The target is a bacterial DUF4258 domain-containing protein.

Target sequence: MSIAPDFIRNGIEKQTYEISLHADDERIADGLTISELEFALSQGKILEQYPNDPRGESCLTVGFTHDGIPVHVVCGKSPSGHLILVTVYIPTMPK

Starting minibinder sequence: MRSFEDLTPEEQRIFIRLYRRMIRRLQDVYARNGKPSRADYRRHFRRFKRDLARELGESEEDLDDFFNQ

All structures and outcomes here are computed predictions, not measurements.

The first round mutates the binder from N to L at position 68, and the modelled complex appears about as stable as the starting one. N68 rests against target Q43, whereas leucine only grazes target F39 and Q43. That packing seems dispensable, and the starting design remains the running best.

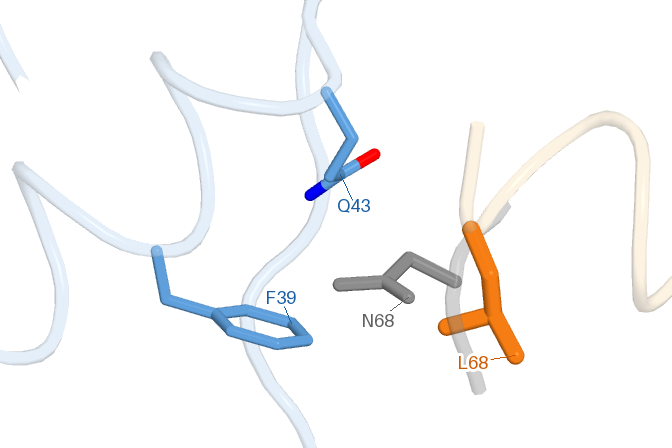
N to L at position 68 beside target F39 and Q43, with the old side chain gray, the new one orange and target residues blue. Each close-up shows one of several predicted models, with close polar atoms joined by dashes; the text goes by what most predictions agree on, which may be fewer bonds.

With F to Q at position 15, predicted affinity falls sharply. F15 only brushes target L47, and glutamine only brushes target K45, so direct contacts explain little. The ring may support the binder's hydrophobic packing in a way a polar amide cannot.

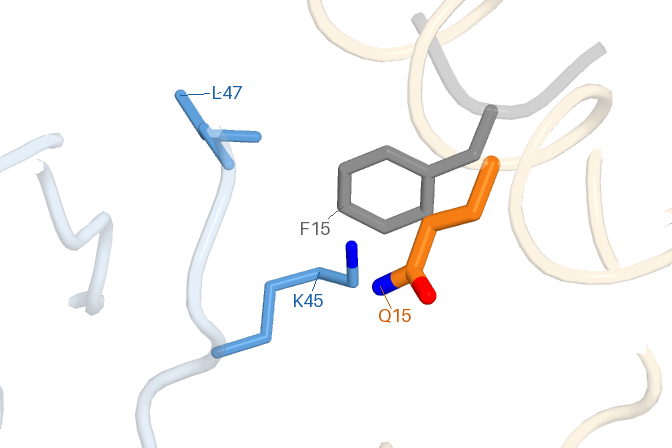
F to Q at position 15, with target K45 and L47.

After Y to M at position 30 and F to L at position 45, predicted binding is greatly reduced. Methionine keeps the contacts with target M93 and P94 and adds T92, while leucine holds target F64 but loses G68. Binder R42 also loses its salt bridge and backbone hydrogen bond to target D67. A loosened second helix is plausible, though neither mutation is tested alone.

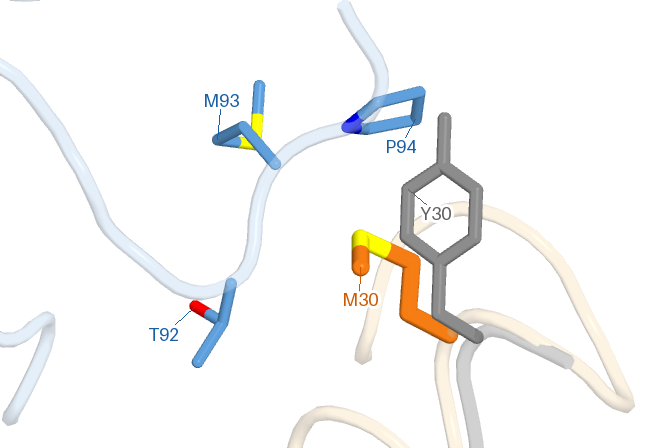
Y to M at position 30, with target T92, M93 and P94.

Per the model, L to A at position 26 with F to I at position 66 probably impairs recognition severely. Alanine no longer reaches target T92, and isoleucine keeps the backbone hydrogen bond to target K45 but not the packing. Both mutations remove nonpolar bulk, and either could be responsible.

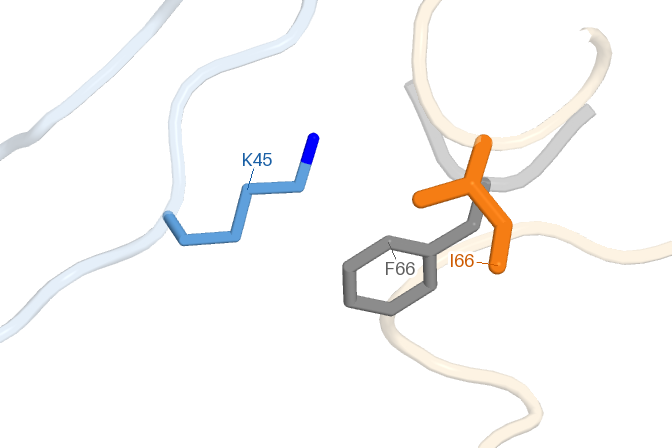
F to I at position 66, with target K45.

The next mutant carries F to L at position 4 and L to R at position 26; its predicted binding is much diminished. L4 retains target K45 but loses I46. R26 keeps target T92, reaches P70 and hydrogen-bonds to the G68 backbone. These gains may not repay the lost packing or the cost of partly burying a charge.

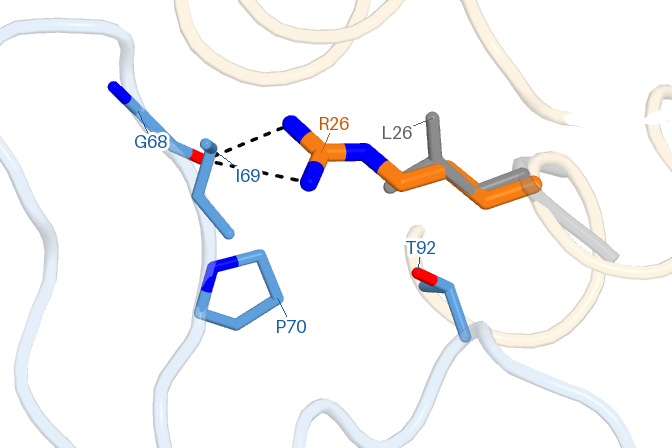
L to R at position 26, with target G68, I69, P70 and T92.

The modelled interface after F to R at position 48 is far less stable. F48 makes only glancing contact with target F64, yet the mutant cannot be placed reliably on the target. The ring may belong to the binder's core, where a charge would be disruptive.

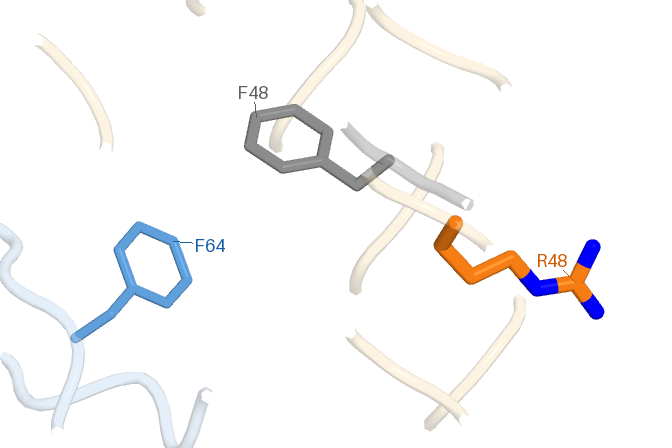
F to R at position 48, overlaid on the earlier pose, with target F64.

Carrying Y to H at position 30, the predicted complex appears as stable as the running best. The smaller ring keeps target P94 and gives up M93, while binder M22 gains target P70. The full reach of tyrosine seems unnecessary, but a tie is not carried forward.

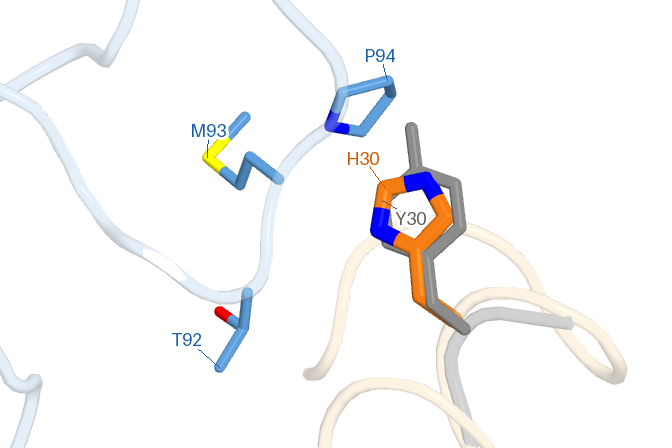
Y to H at position 30, with target T92, M93 and P94.

With Q to F at position 69, computed affinity holds steady. The terminal glutamine skims target F39, F64, T65 and H66, whereas phenylalanine settles against F64. Binder F67 leaves target F64 and takes over target K45 from binder F66, so the tail seems to trade contacts without a net gain.

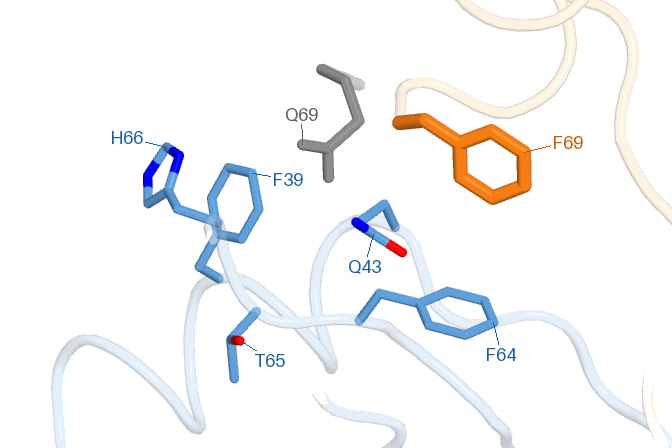
Q to F at position 69, with target F39, Q43, F64, T65 and H66.

After F to Y at position 45 and F to E at position 66, predicted binding is essentially unchanged. Y45 preserves the packing against target F64 and G68, as suits another aromatic ring. E66 loses the hydrogen bond and close packing with target K45, perhaps offset as binder F4 gains target L47 and binder F48 gains target F64.

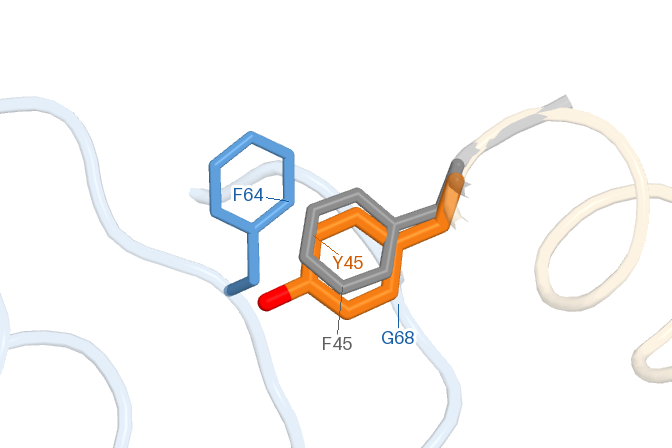
F to Y at position 45, with target F64 and G68.

Per the model, F to E at position 67 probably impairs recognition. F67 lies against target F64, but glutamate finds no lasting partner, and its neighbours lose their hold on target K45 and Q43. A carboxylate is likely a poor match for this nonpolar surface.

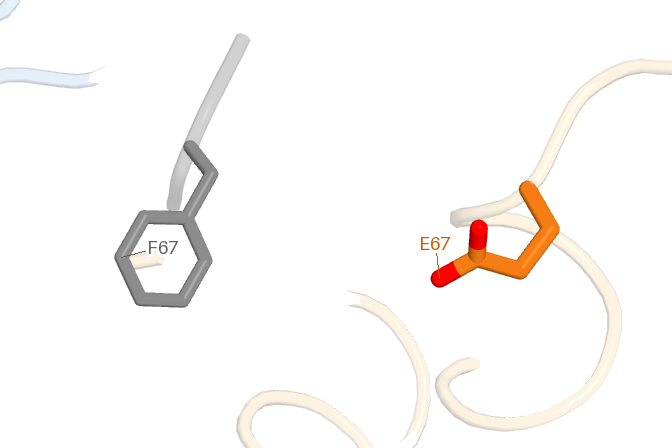
F to E at position 67, with the old binder overlaid on the new pose.

The next mutant carries F to Y at position 4 and F to M at position 67; its predicted binding is enhanced. Y4 keeps target K45, though not I46 in this model, and methionine maintains the contact with target F64. Binder I16 and M22 gain target L47 and P70, respectively, suggesting that the first helix sits more snugly. The credit belongs to the pair, and this design becomes the running best.

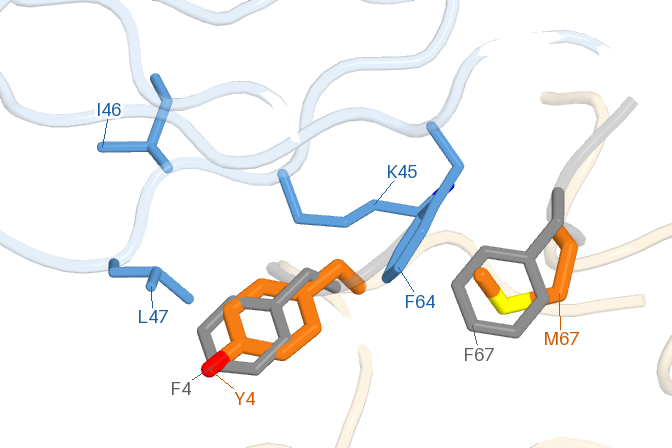
F to Y at position 4 and F to M at position 67, with target K45, I46, L47 and F64.

The modelled interface after Y to F at position 19 is plausibly more stable. Both rings nestle among target V62, F64, P70 and H72, but phenylalanine lacks the hydrogen bond to H72. Binder F48 also gains target F64. In such a nonpolar site, stripping water from a hydroxyl may cost more than its hydrogen bond returns. F19 joins Y4 and M67 in the running best.

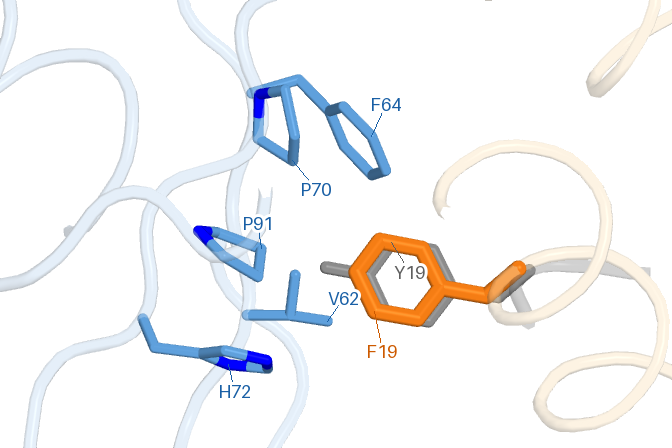
Y to F at position 19, with target V62, F64, P70, H72 and P91.

Carrying F to Y at position 19 and I to F at position 23, the predicted complex appears far less stable than the running best. No dependable pose emerges. The first mutation merely restores a previously workable tyrosine, so suspicion falls on the second: a bulky ring may not fit where I23 meets target P70, P91 and T92.

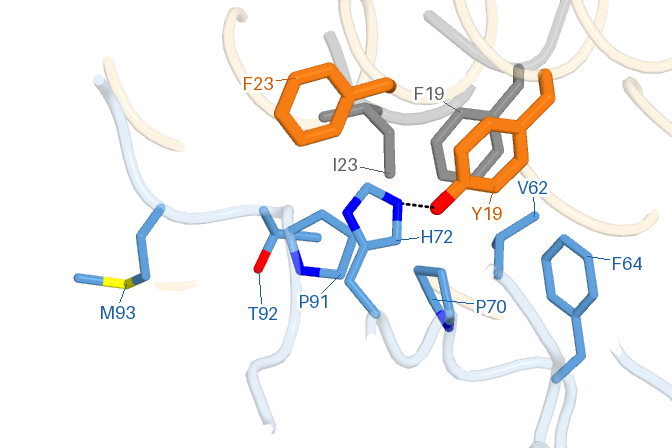
F to Y at position 19 and I to F at position 23, with target V62, F64, P70, H72, P91 and T92.

With F to Q at position 48, predicted affinity falls steeply. In the running best, F48 presses against target F64; with glutamine, the binder's placement becomes uncertain. Since neutral glutamine fares as poorly as arginine, loss of the hydrophobic ring is a likelier cause than charge alone.

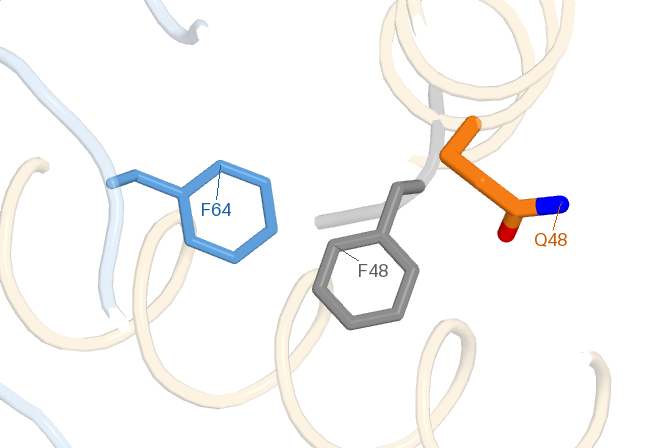
F to Q at position 48, with target F64.

After Y to V at position 41 and N to I at position 68, predicted binding is greatly reduced, and no reliable pose is found. Y41 spans target G68, I69 and P70 and hydrogen-bonds to T92, while binder N68 hydrogen-bonds to target Q43. Neither new side chain can form such bonds. The earlier tolerance of leucine at position 68 points toward the loss of Y41, without proving it.

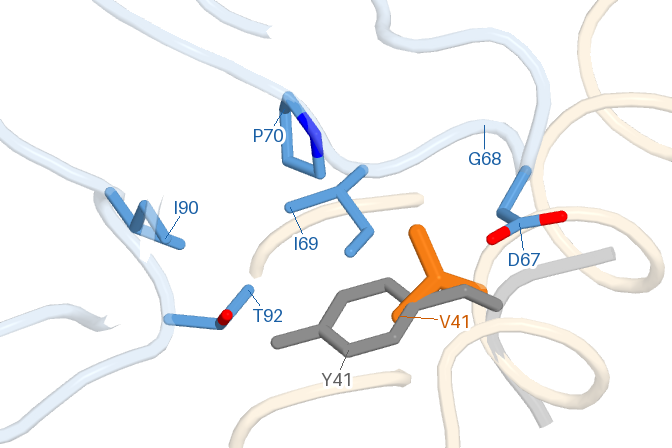
Y to V at position 41, overlaid on the earlier pose, with target G68, I69, P70 and T92.

Per the model, L to I at position 63 probably leaves recognition intact. Neither isomer makes sustained contact with the target. Binder N68 loses a hydrogen bond to target Q43 at little apparent cost, and the running best stands.

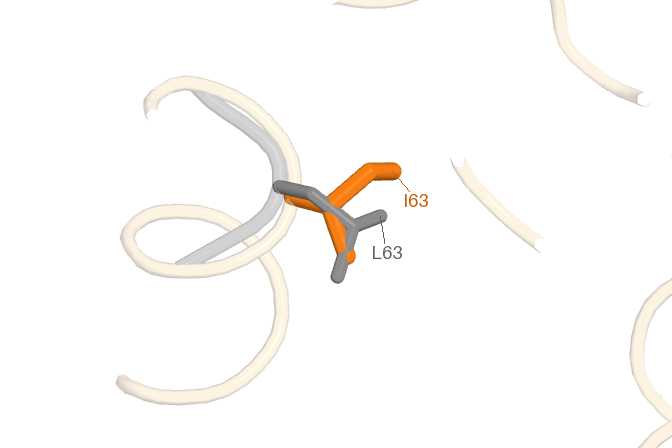
L to I at binder position 63.

The next mutant carries R to K at position 38; its predicted binding is preserved. Arginine forms salt bridges with target E36 and D67 and leans on I69, while lysine keeps only D67. A positive charge near that aspartate may be enough, but the mutation is not kept.

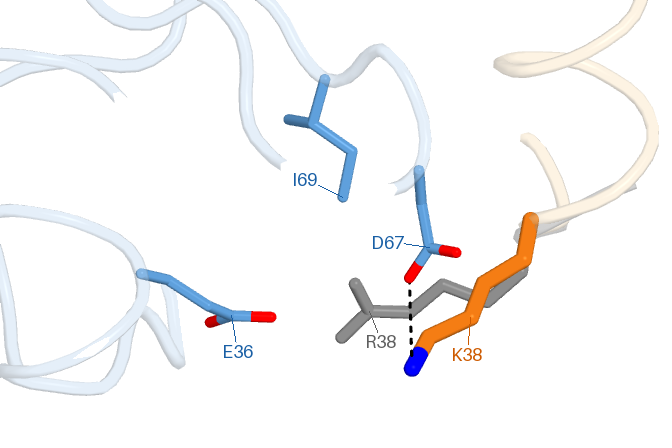
R to K at position 38, with target E36, D67 and I69.

The modelled interface after R to K at position 38 together with D to N at position 62 is plausibly as stable as before. Lysine again pairs with target D67, and neither residue at position 62 steadily engages the target. Comparison with the previous round suggests that removing this negative charge matters little.

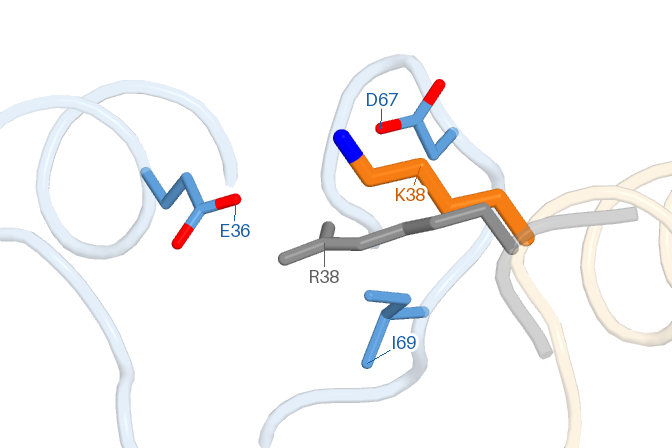
R to K at position 38 in the double mutant, with target E36, D67 and I69.

Carrying Y to R at position 30 and N to A at position 68, the predicted complex appears as stable as the running best. R30 keeps target P94 and hydrogen-bonds to the backbone of T92 and M93, while alanine forfeits the bonds to target Q43. Binder M67 gains a backbone hydrogen bond to target K45, and binder Q27 loses its bond to target P91. The exchanges seem to cancel, and neither mutation is kept.

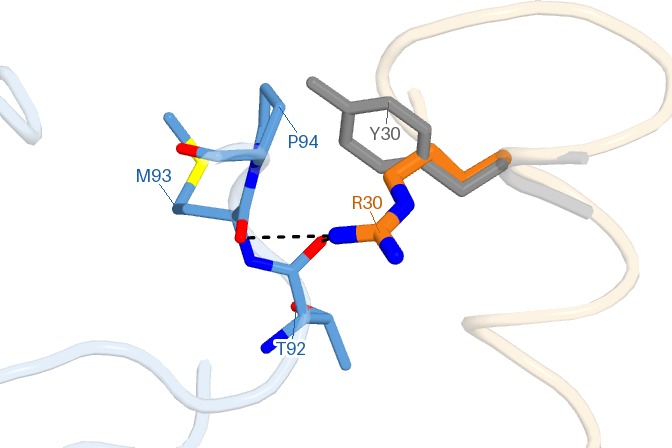
Y to R at position 30, with target T92, M93 and P94.

The best design overall carries F to Y at position 4, Y to F at position 19 and F to M at position 67. Its interface is modelled with confidence, and it is predicted to bind far better than the starting design.

Final sequence: MRSYEDLTPEEQRIFIRLFRRMIRRLQDVYARNGKPSRADYRRHFRRFKRDLARELGESEEDLDDFMNQ

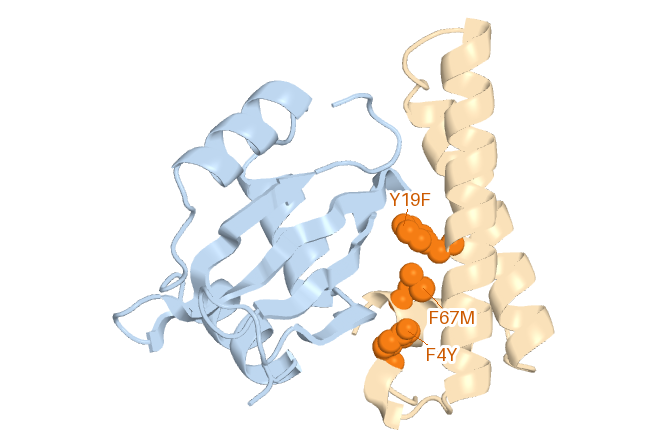
The final complex, with the target pale blue, the binder pale orange and the side chains that differ from the start as orange spheres.

The predictions favor a binder that covers target L47, V62, F64 and P70 with nonpolar side chains. At the centre, binder position 19 does better with phenylalanine than tyrosine. Around it, the favored binder keeps phenylalanine at 15 and 48, an aromatic ring at 45 and aliphatic side chains at 16, 22, 23 and 26, and combines Y4 with M67. Toward the edge, it keeps Y41 against target G68, I69, P70 and T92, and positive residues at 38 and 42 facing target D67, with lysine or arginine serving at 38.

Binder positions 30, 62, 63, 66, 68 and 69 each accept some change without predicted gain. The predictions argue against polar or charged replacements at 15, 48 and 67. Less certainly, since the evidence comes from paired mutations, they also argue against extra bulk at 23, alanine or arginine at 26, and trading the rings at 4, 41, 45 or 66 for smaller aliphatic side chains.